The target was the bacterial ribonuclease VapC, and the site on it posed a mixed chemical problem. A short, glycine-containing loop offered exposed backbone and a little nonpolar surface, while the helices around it carried both acidic and basic side chains. An antibody Fv had to fit the loop and accommodate the charges on either side. Binding was never measured: every structure and effect described here came from computational prediction.

Target sequence: MGRPVMKPGYLLDSVILIDHLRGVGPASEWLDKLKEGEAVISVITRAEVLSGGTADEALHARRLCDKFECLPLTGEDATVAAEMRRERHGKLPDALQAAAAKRRGLKLVTRDARGFDEKKEPFVVVPYRLA

Starting antibody: VH: DVQLQESGPSLVKPSQTLSLTCSVTGDSIKKRHWSWIRKFPGNRLEYMGYVDKDGDSLYNPSLKSRISITRDTSKNQYYLDLNSVTTEDTATYYCANGALEYWGQGTLVTVSA VL: DIVLTQSPATLSVTPGNSVSLSCRASQSIDNKLHWYQQKSHESPRLLIKAASTLESGIPSRFSGSGSGTDFTLSINSVETEDFGMYFCQQFDSLIHTFGGGTKLEIK

Residues are numbered sequentially along each chain, not by an antibody convention. At the start, the antibody gathered around target residues His20 to Val24, with heavy-chain CDR-H1 reaching the target's Glu29 and Asp32, and CDR-H2 lying along the helix from Glu57 to Lys67.

## Light-chain D92K + H96K

Both positions lay in CDR-L3. Asp92 formed a salt bridge and a backbone hydrogen bond with target Arg22, while His96 packed against that arginine and bonded to its backbone. The model suggested that D92K + H96K enhanced recognition of the target, and the pair entered the running best.

The lysines kept both hydrogen bonds but gave up the salt bridge and packing. New bonds linked heavy-chain His33 to the backbone of target Leu21, and the light-chain Ile95 backbone to target Glu57. Better seating may have outweighed the lost charge pair, although neither mutation could be credited alone.

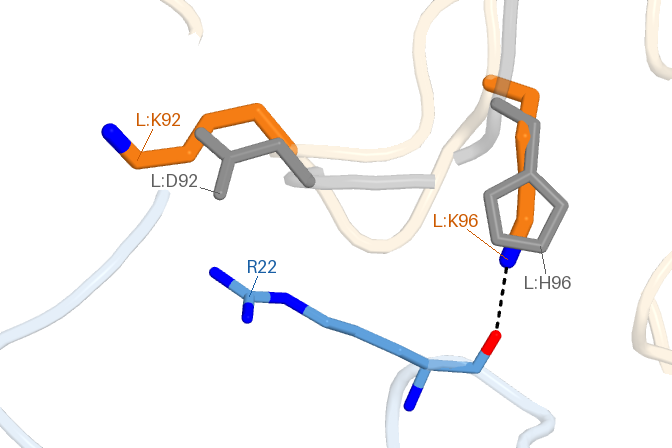
Light-chain D92K + H96K beside target Arg22, with old side chains in gray, new ones in orange and target residues in blue. The close-ups each come from a single predicted structure, whose polar contacts are dashed; the discussion ignores those that don't recur across predictions.

## Heavy-chain L58G + G98Q

Leu58 in CDR-H2 packed against target Glu57 and His60, and Gly98 in CDR-H3 grazed Arg22 and Gly23. With L58G + G98Q in place, the target was predicted to be engaged far worse than by the running best.

No reliable binding geometry emerged. Removing a packing side chain and adding bulk beside the target loop could each have contributed.

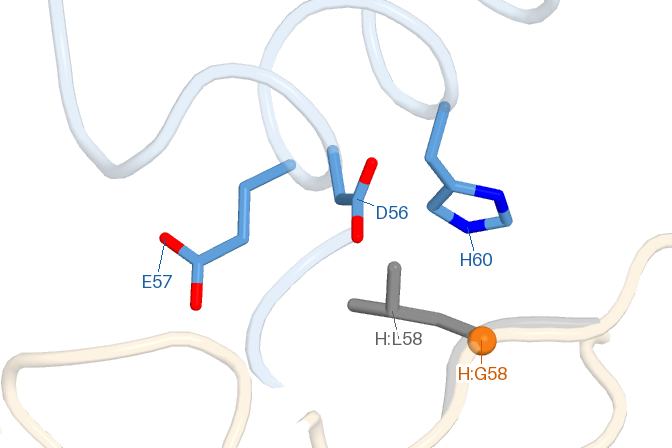
Heavy-chain L58G, overlaid on the earlier design's pose, with target Asp56, Glu57 and His60.

## Heavy-chain G98Q

This candidate changed only Gly98, at its faint contact with target Arg22 and Gly23. The predicted verdict on G98Q was a loss.

Glutamine packed on Arg22 and bonded to the backbone of Leu21 and Gly23, but heavy-chain His33 and Tyr50 and light-chain Lys96 lost bonds to the same stretch. The newcomer apparently displaced its neighbours. The milder decline also suggested that L58G had added to the preceding loss.

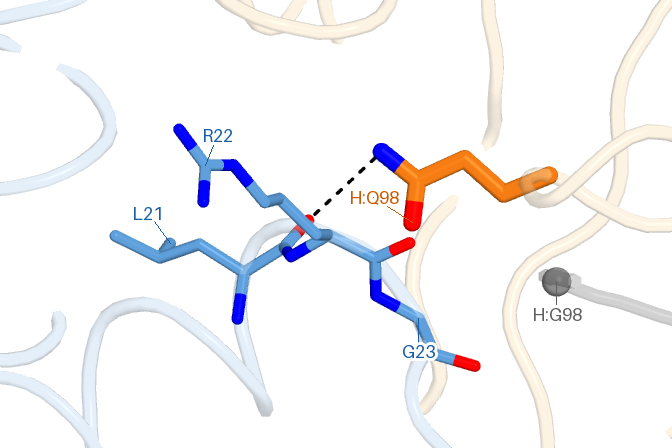
Heavy-chain G98Q with target Leu21, Arg22 and Gly23.

## Heavy-chain H33W + light-chain I95H

His33 in CDR-H1 bonded to the backbone of target His20 and Leu21 and packed on His20 and Gly23. Ile95 in CDR-L3 bonded through its own backbone to target Glu57. The bottom line on H33W + I95H was much poorer predicted binding.

The model could not place this antibody with confidence. Tryptophan may have crowded the loop, or histidine may have disturbed CDR-L3; the pair left the cause unresolved.

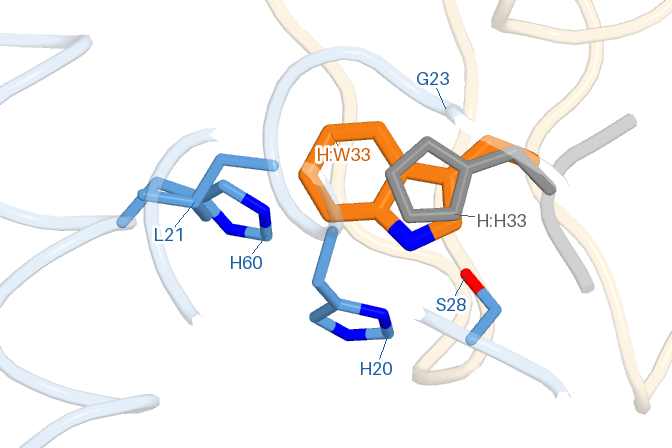
Heavy-chain H33W with target His20, Leu21, Gly23, Ser28 and His60.

## Heavy-chain S57D

Ser57 in CDR-H2 only brushed target His60. When S57D was introduced into the running best, predicted binding was essentially unchanged, and serine was retained.

Asp57 bonded to target His60 and Arg63 through its backbone. Its carboxylate formed no salt bridge, which probably explained why the added charge brought no benefit.

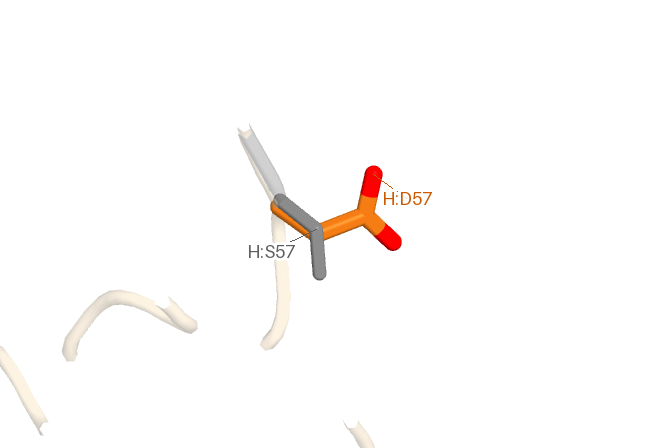
Heavy-chain S57D, with no target residue near enough to be drawn.

## Heavy-chain A99F

Ala99 in CDR-H3 made only slight contact with target Gly23 in the running best. The model suggested that A99F enhanced recognition, and the mutation was carried forward.

Phenylalanine packed on Gly23 and Val24 and restored a backbone-to-backbone hydrogen bond with Gly23 present in the starting design. Heavy-chain Arg32 also settled against target Gly25. Glycine leaves its peptide surface exposed, so a flat ring plausibly covered it well while reaching the neighbouring valine.

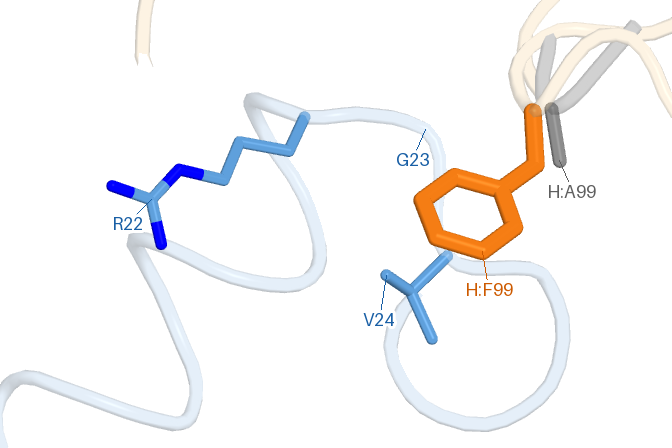
Heavy-chain A99F with target Arg22, Gly23 and Val24.

## Heavy-chain G98L

Gly98, now next to Phe99, still lay lightly against target Arg22 and Gly23. With G98L in place, the target was predicted to be engaged far worse than by the running best.

No convincing complex was obtained. Since polar glutamine had also done poorly, limited room or a need for glycine's backbone flexibility seemed likelier than a problem of polarity.

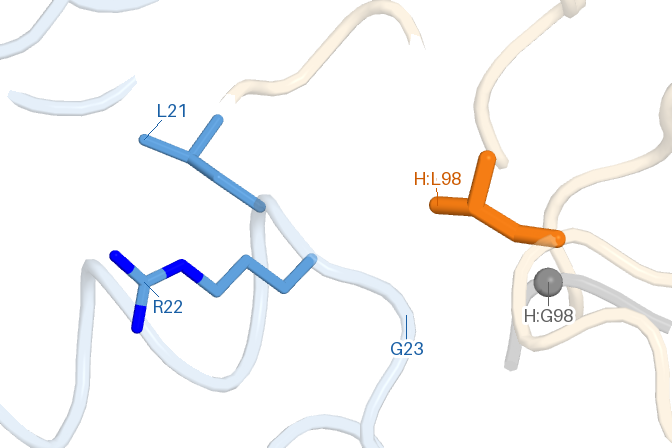
Heavy-chain G98L with target Leu21, Arg22 and Gly23.

## Heavy-chain S57K

Here Ser57, at the edge of target His60, was exchanged for a basic residue. The predicted verdict on S57K was neutral, and the running best stood.

Lys57 bonded to His60 through its backbone alone. Tolerance of either charge suggested that this side chain pointed away from the target.

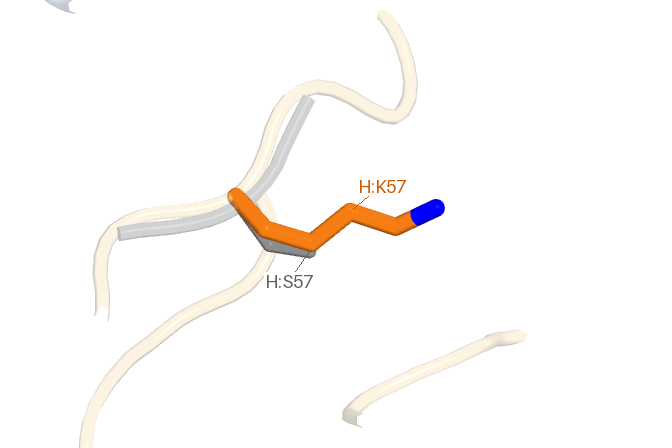
Heavy-chain S57K, with no target residue within drawing range.

## Heavy-chain G98S + F99L

Gly98 skimmed target Arg22 and Gly23, while Phe99 covered Gly23 and Val24 and bonded to the Gly23 backbone. The bottom line on G98S + F99L was poorer predicted binding.

Ser98 gained a bond to the Arg22 backbone. Leu99 kept the packing but not the hydrogen bond, and heavy-chain Arg32 and His33 lost contacts. Either mutation might have shifted the fit against the loop.

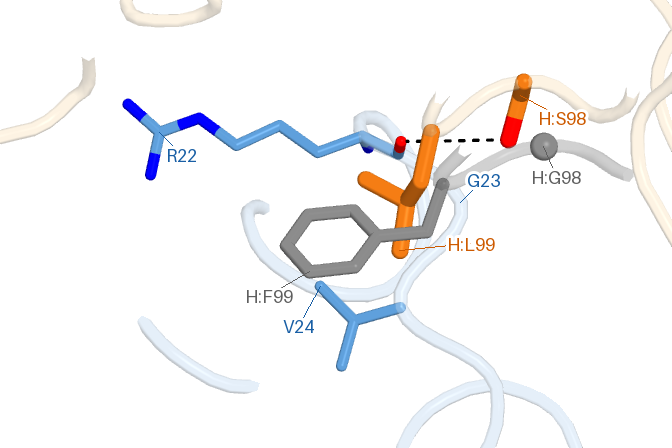
Heavy-chain G98S + F99L with target Arg22, Gly23 and Val24.

## Light-chain S93K

Ser93 in CDR-L3 scarcely reached target Glu57. When S93K was introduced, predicted binding stayed about the same, and the mutation was not kept.

Lysine bonded to the backbone of target Gly52 rather than pairing with Glu57. Such a peripheral bond may barely repay the cost of displacing water and ordering a flexible side chain.

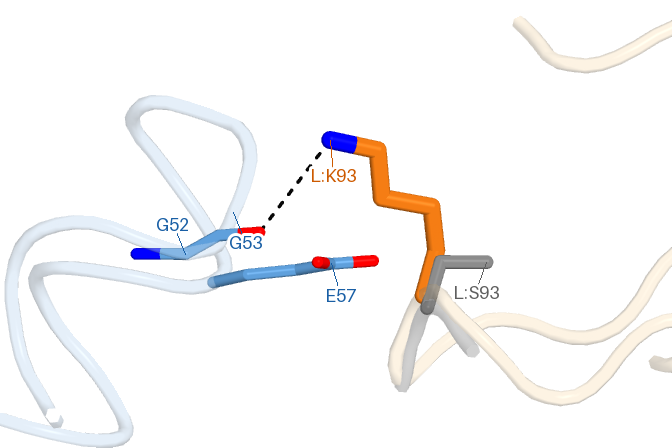
Light-chain S93K with target Gly52, Gly53 and Glu57.

## Heavy-chain Y50H

Tyr50 in CDR-H2 bonded to the backbone of target Leu21, and both packed on and bonded to His60. The model suggested that Y50H did not appreciably affect recognition, so tyrosine stayed.

The shorter histidine hardly reached either partner. The contacts did not explain this tolerance, but the tyrosine's bonds were apparently dispensable.

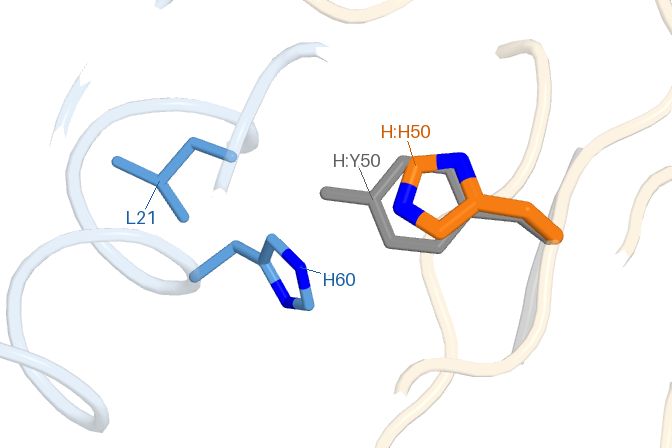
Heavy-chain Y50H with target Leu21 and His60.

## Heavy-chain D54E + light-chain K92N

Asp54 in CDR-H2 packed on target Lys67 and formed a salt bridge with it. Lys92 bonded through its backbone to target Arg22, despite their like charges. With D54E + K92N in place, the target was predicted to be engaged worse than by the running best.

Asn92 removed the repulsion and added a hydrogen bond to Arg22. However, Glu54 only packed on Lys67, and heavy-chain Asp56 lost its salt bridge to that lysine too. The longer acid may have upset both charge pairs, though its effect was not isolated.

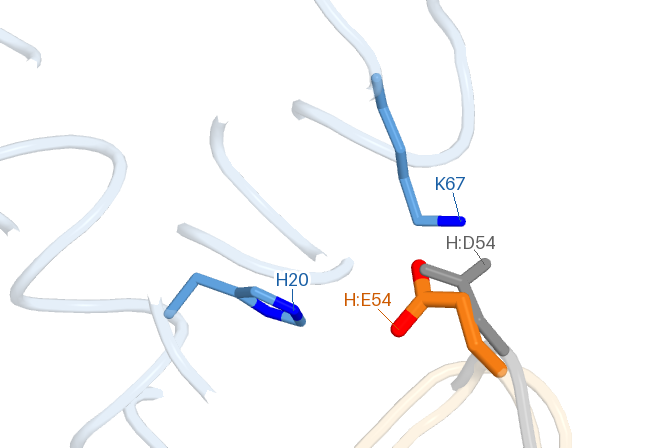
Heavy-chain D54E with target His20 and Lys67.

## Light-chain I95K

Ile95 contacted target Glu57 through a backbone hydrogen bond. The predicted verdict on I95K was a large loss.

Lysine kept that bond without forming a salt bridge, while heavy-chain Arg32 lost its packing on target Gly25 and Glu29. These changes hardly explained so large a decline. Isoleucine may have supported CDR-L3 or the junction between the chains, which would also fit the result with H33W + I95H.

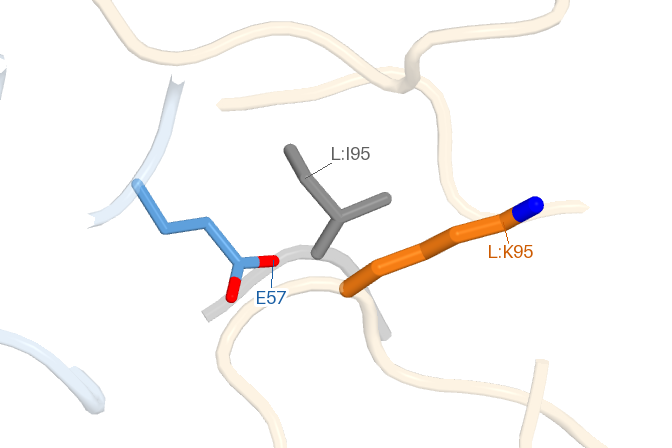
Light-chain I95K with target Glu57.

## Heavy-chain F99S

Phe99 supplied packing on target Gly23 and Val24 as well as a backbone bond to Gly23. The bottom line on F99S was poorer predicted binding.

Serine preserved the bond but lost the packing; heavy-chain Arg32 also left target Gly25, and light-chain Lys32 no longer packed on target Arg22. The ring's coverage therefore seemed to matter beyond the hydrogen bond.

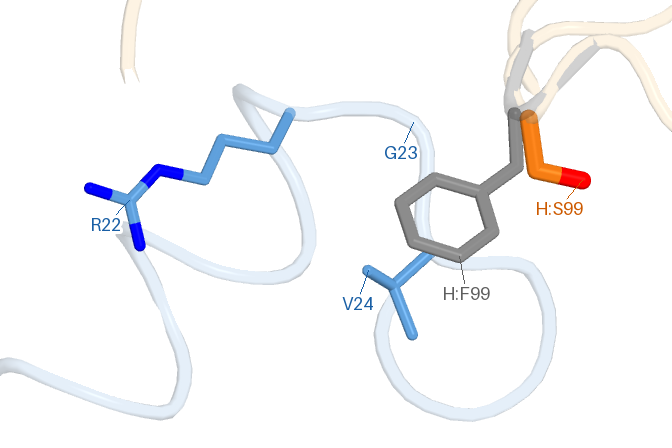
Heavy-chain F99S with target Arg22, Gly23 and Val24.

## Light-chain K96Q

Lys96 in CDR-L3 bonded to the backbone of target Arg22. When K96Q was introduced, predicted binding was essentially unchanged, and lysine remained.

Glutamine made only marginal contact with Arg22, implying that neither the charge nor the hydrogen bond at this position was essential.

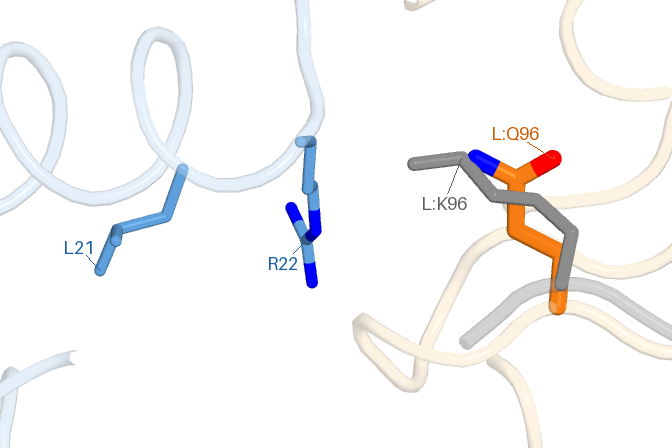
Light-chain K96Q with target Leu21 and Arg22.

## Heavy-chain H33S

His33 packed on target His20, Leu21 and Gly23 and bonded to the backbone of the first two. The model suggested that H33S enhanced recognition, and the candidate became the running best.

Serine only grazed His20, Gly23 and Ser28, while heavy-chain Lys31 gained packing on target Glu29. Histidine's contacts may have come at the price of crowding, with the smaller residue letting CDR-H1 settle. That reading also fitted the poor showing of the tryptophan-containing candidate.

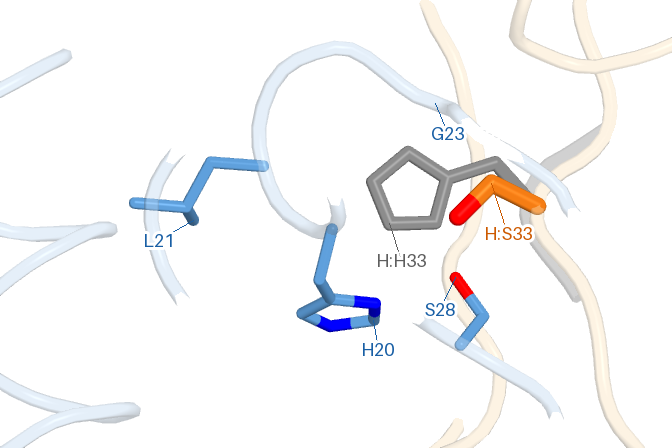
Heavy-chain H33S with target His20, Leu21, Gly23 and Ser28.

## The resulting design

The best design combined heavy-chain H33S + A99F with light-chain D92K + H96K. It was predicted to bind far better than the starting antibody, with a confidently modelled interface.

Final antibody: VH: DVQLQESGPSLVKPSQTLSLTCSVTGDSIKKRSWSWIRKFPGNRLEYMGYVDKDGDSLYNPSLKSRISITRDTSKNQYYLDLNSVTTEDTATYYCANGFLEYWGQGTLVTVSA VL: DIVLTQSPATLSVTPGNSVSLSCRASQSIDNKLHWYQQKSHESPRLLIKAASTLESGIPSRFSGSGSGTDFTLSINSVETEDFGMYFCQQFKSLIKTFGGGTKLEIK

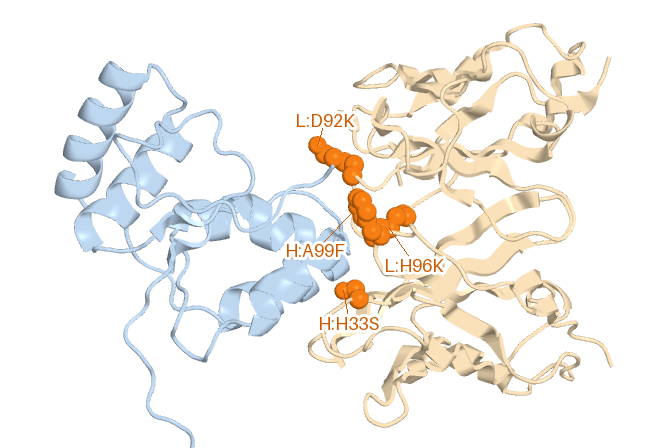
The whole final complex, with the target in pale blue, the antibody in pale orange and side chains that differ from the start as orange spheres.

The predictions favored a close, uncrowded fit around target residues His20 to Val24. In the heavy chain, this meant an aromatic ring at 99 over Gly23 and Val24, glycine at 98 and a small residue at 33. Light-chain positions 91, 92 and 96 hydrogen-bonded to target Arg22, and light-chain Leu94 packed on Leu21, Arg22 and Glu57. Light-chain position 95 favored isoleucine, although its hydrogen bond came from the backbone.

Around this centre, the favored design paired heavy-chain Asp54 and Asp56 with target Lys67, heavy-chain Arg32 with Glu29, and heavy-chain Lys64 with target Asp56, while heavy-chain Leu58 packed on Glu57 and His60. These contacts were not tested singly. The substitutions tried at heavy-chain 50 and 57 and light-chain 93, along with light-chain K96Q, made little predicted difference.

The predictions argued against adding a side chain at heavy-chain 98, stripping the ring from heavy-chain 99 or placing lysine at light-chain 95. On this site, they favored shape and fit over simply adding hydrogen bonds or charges.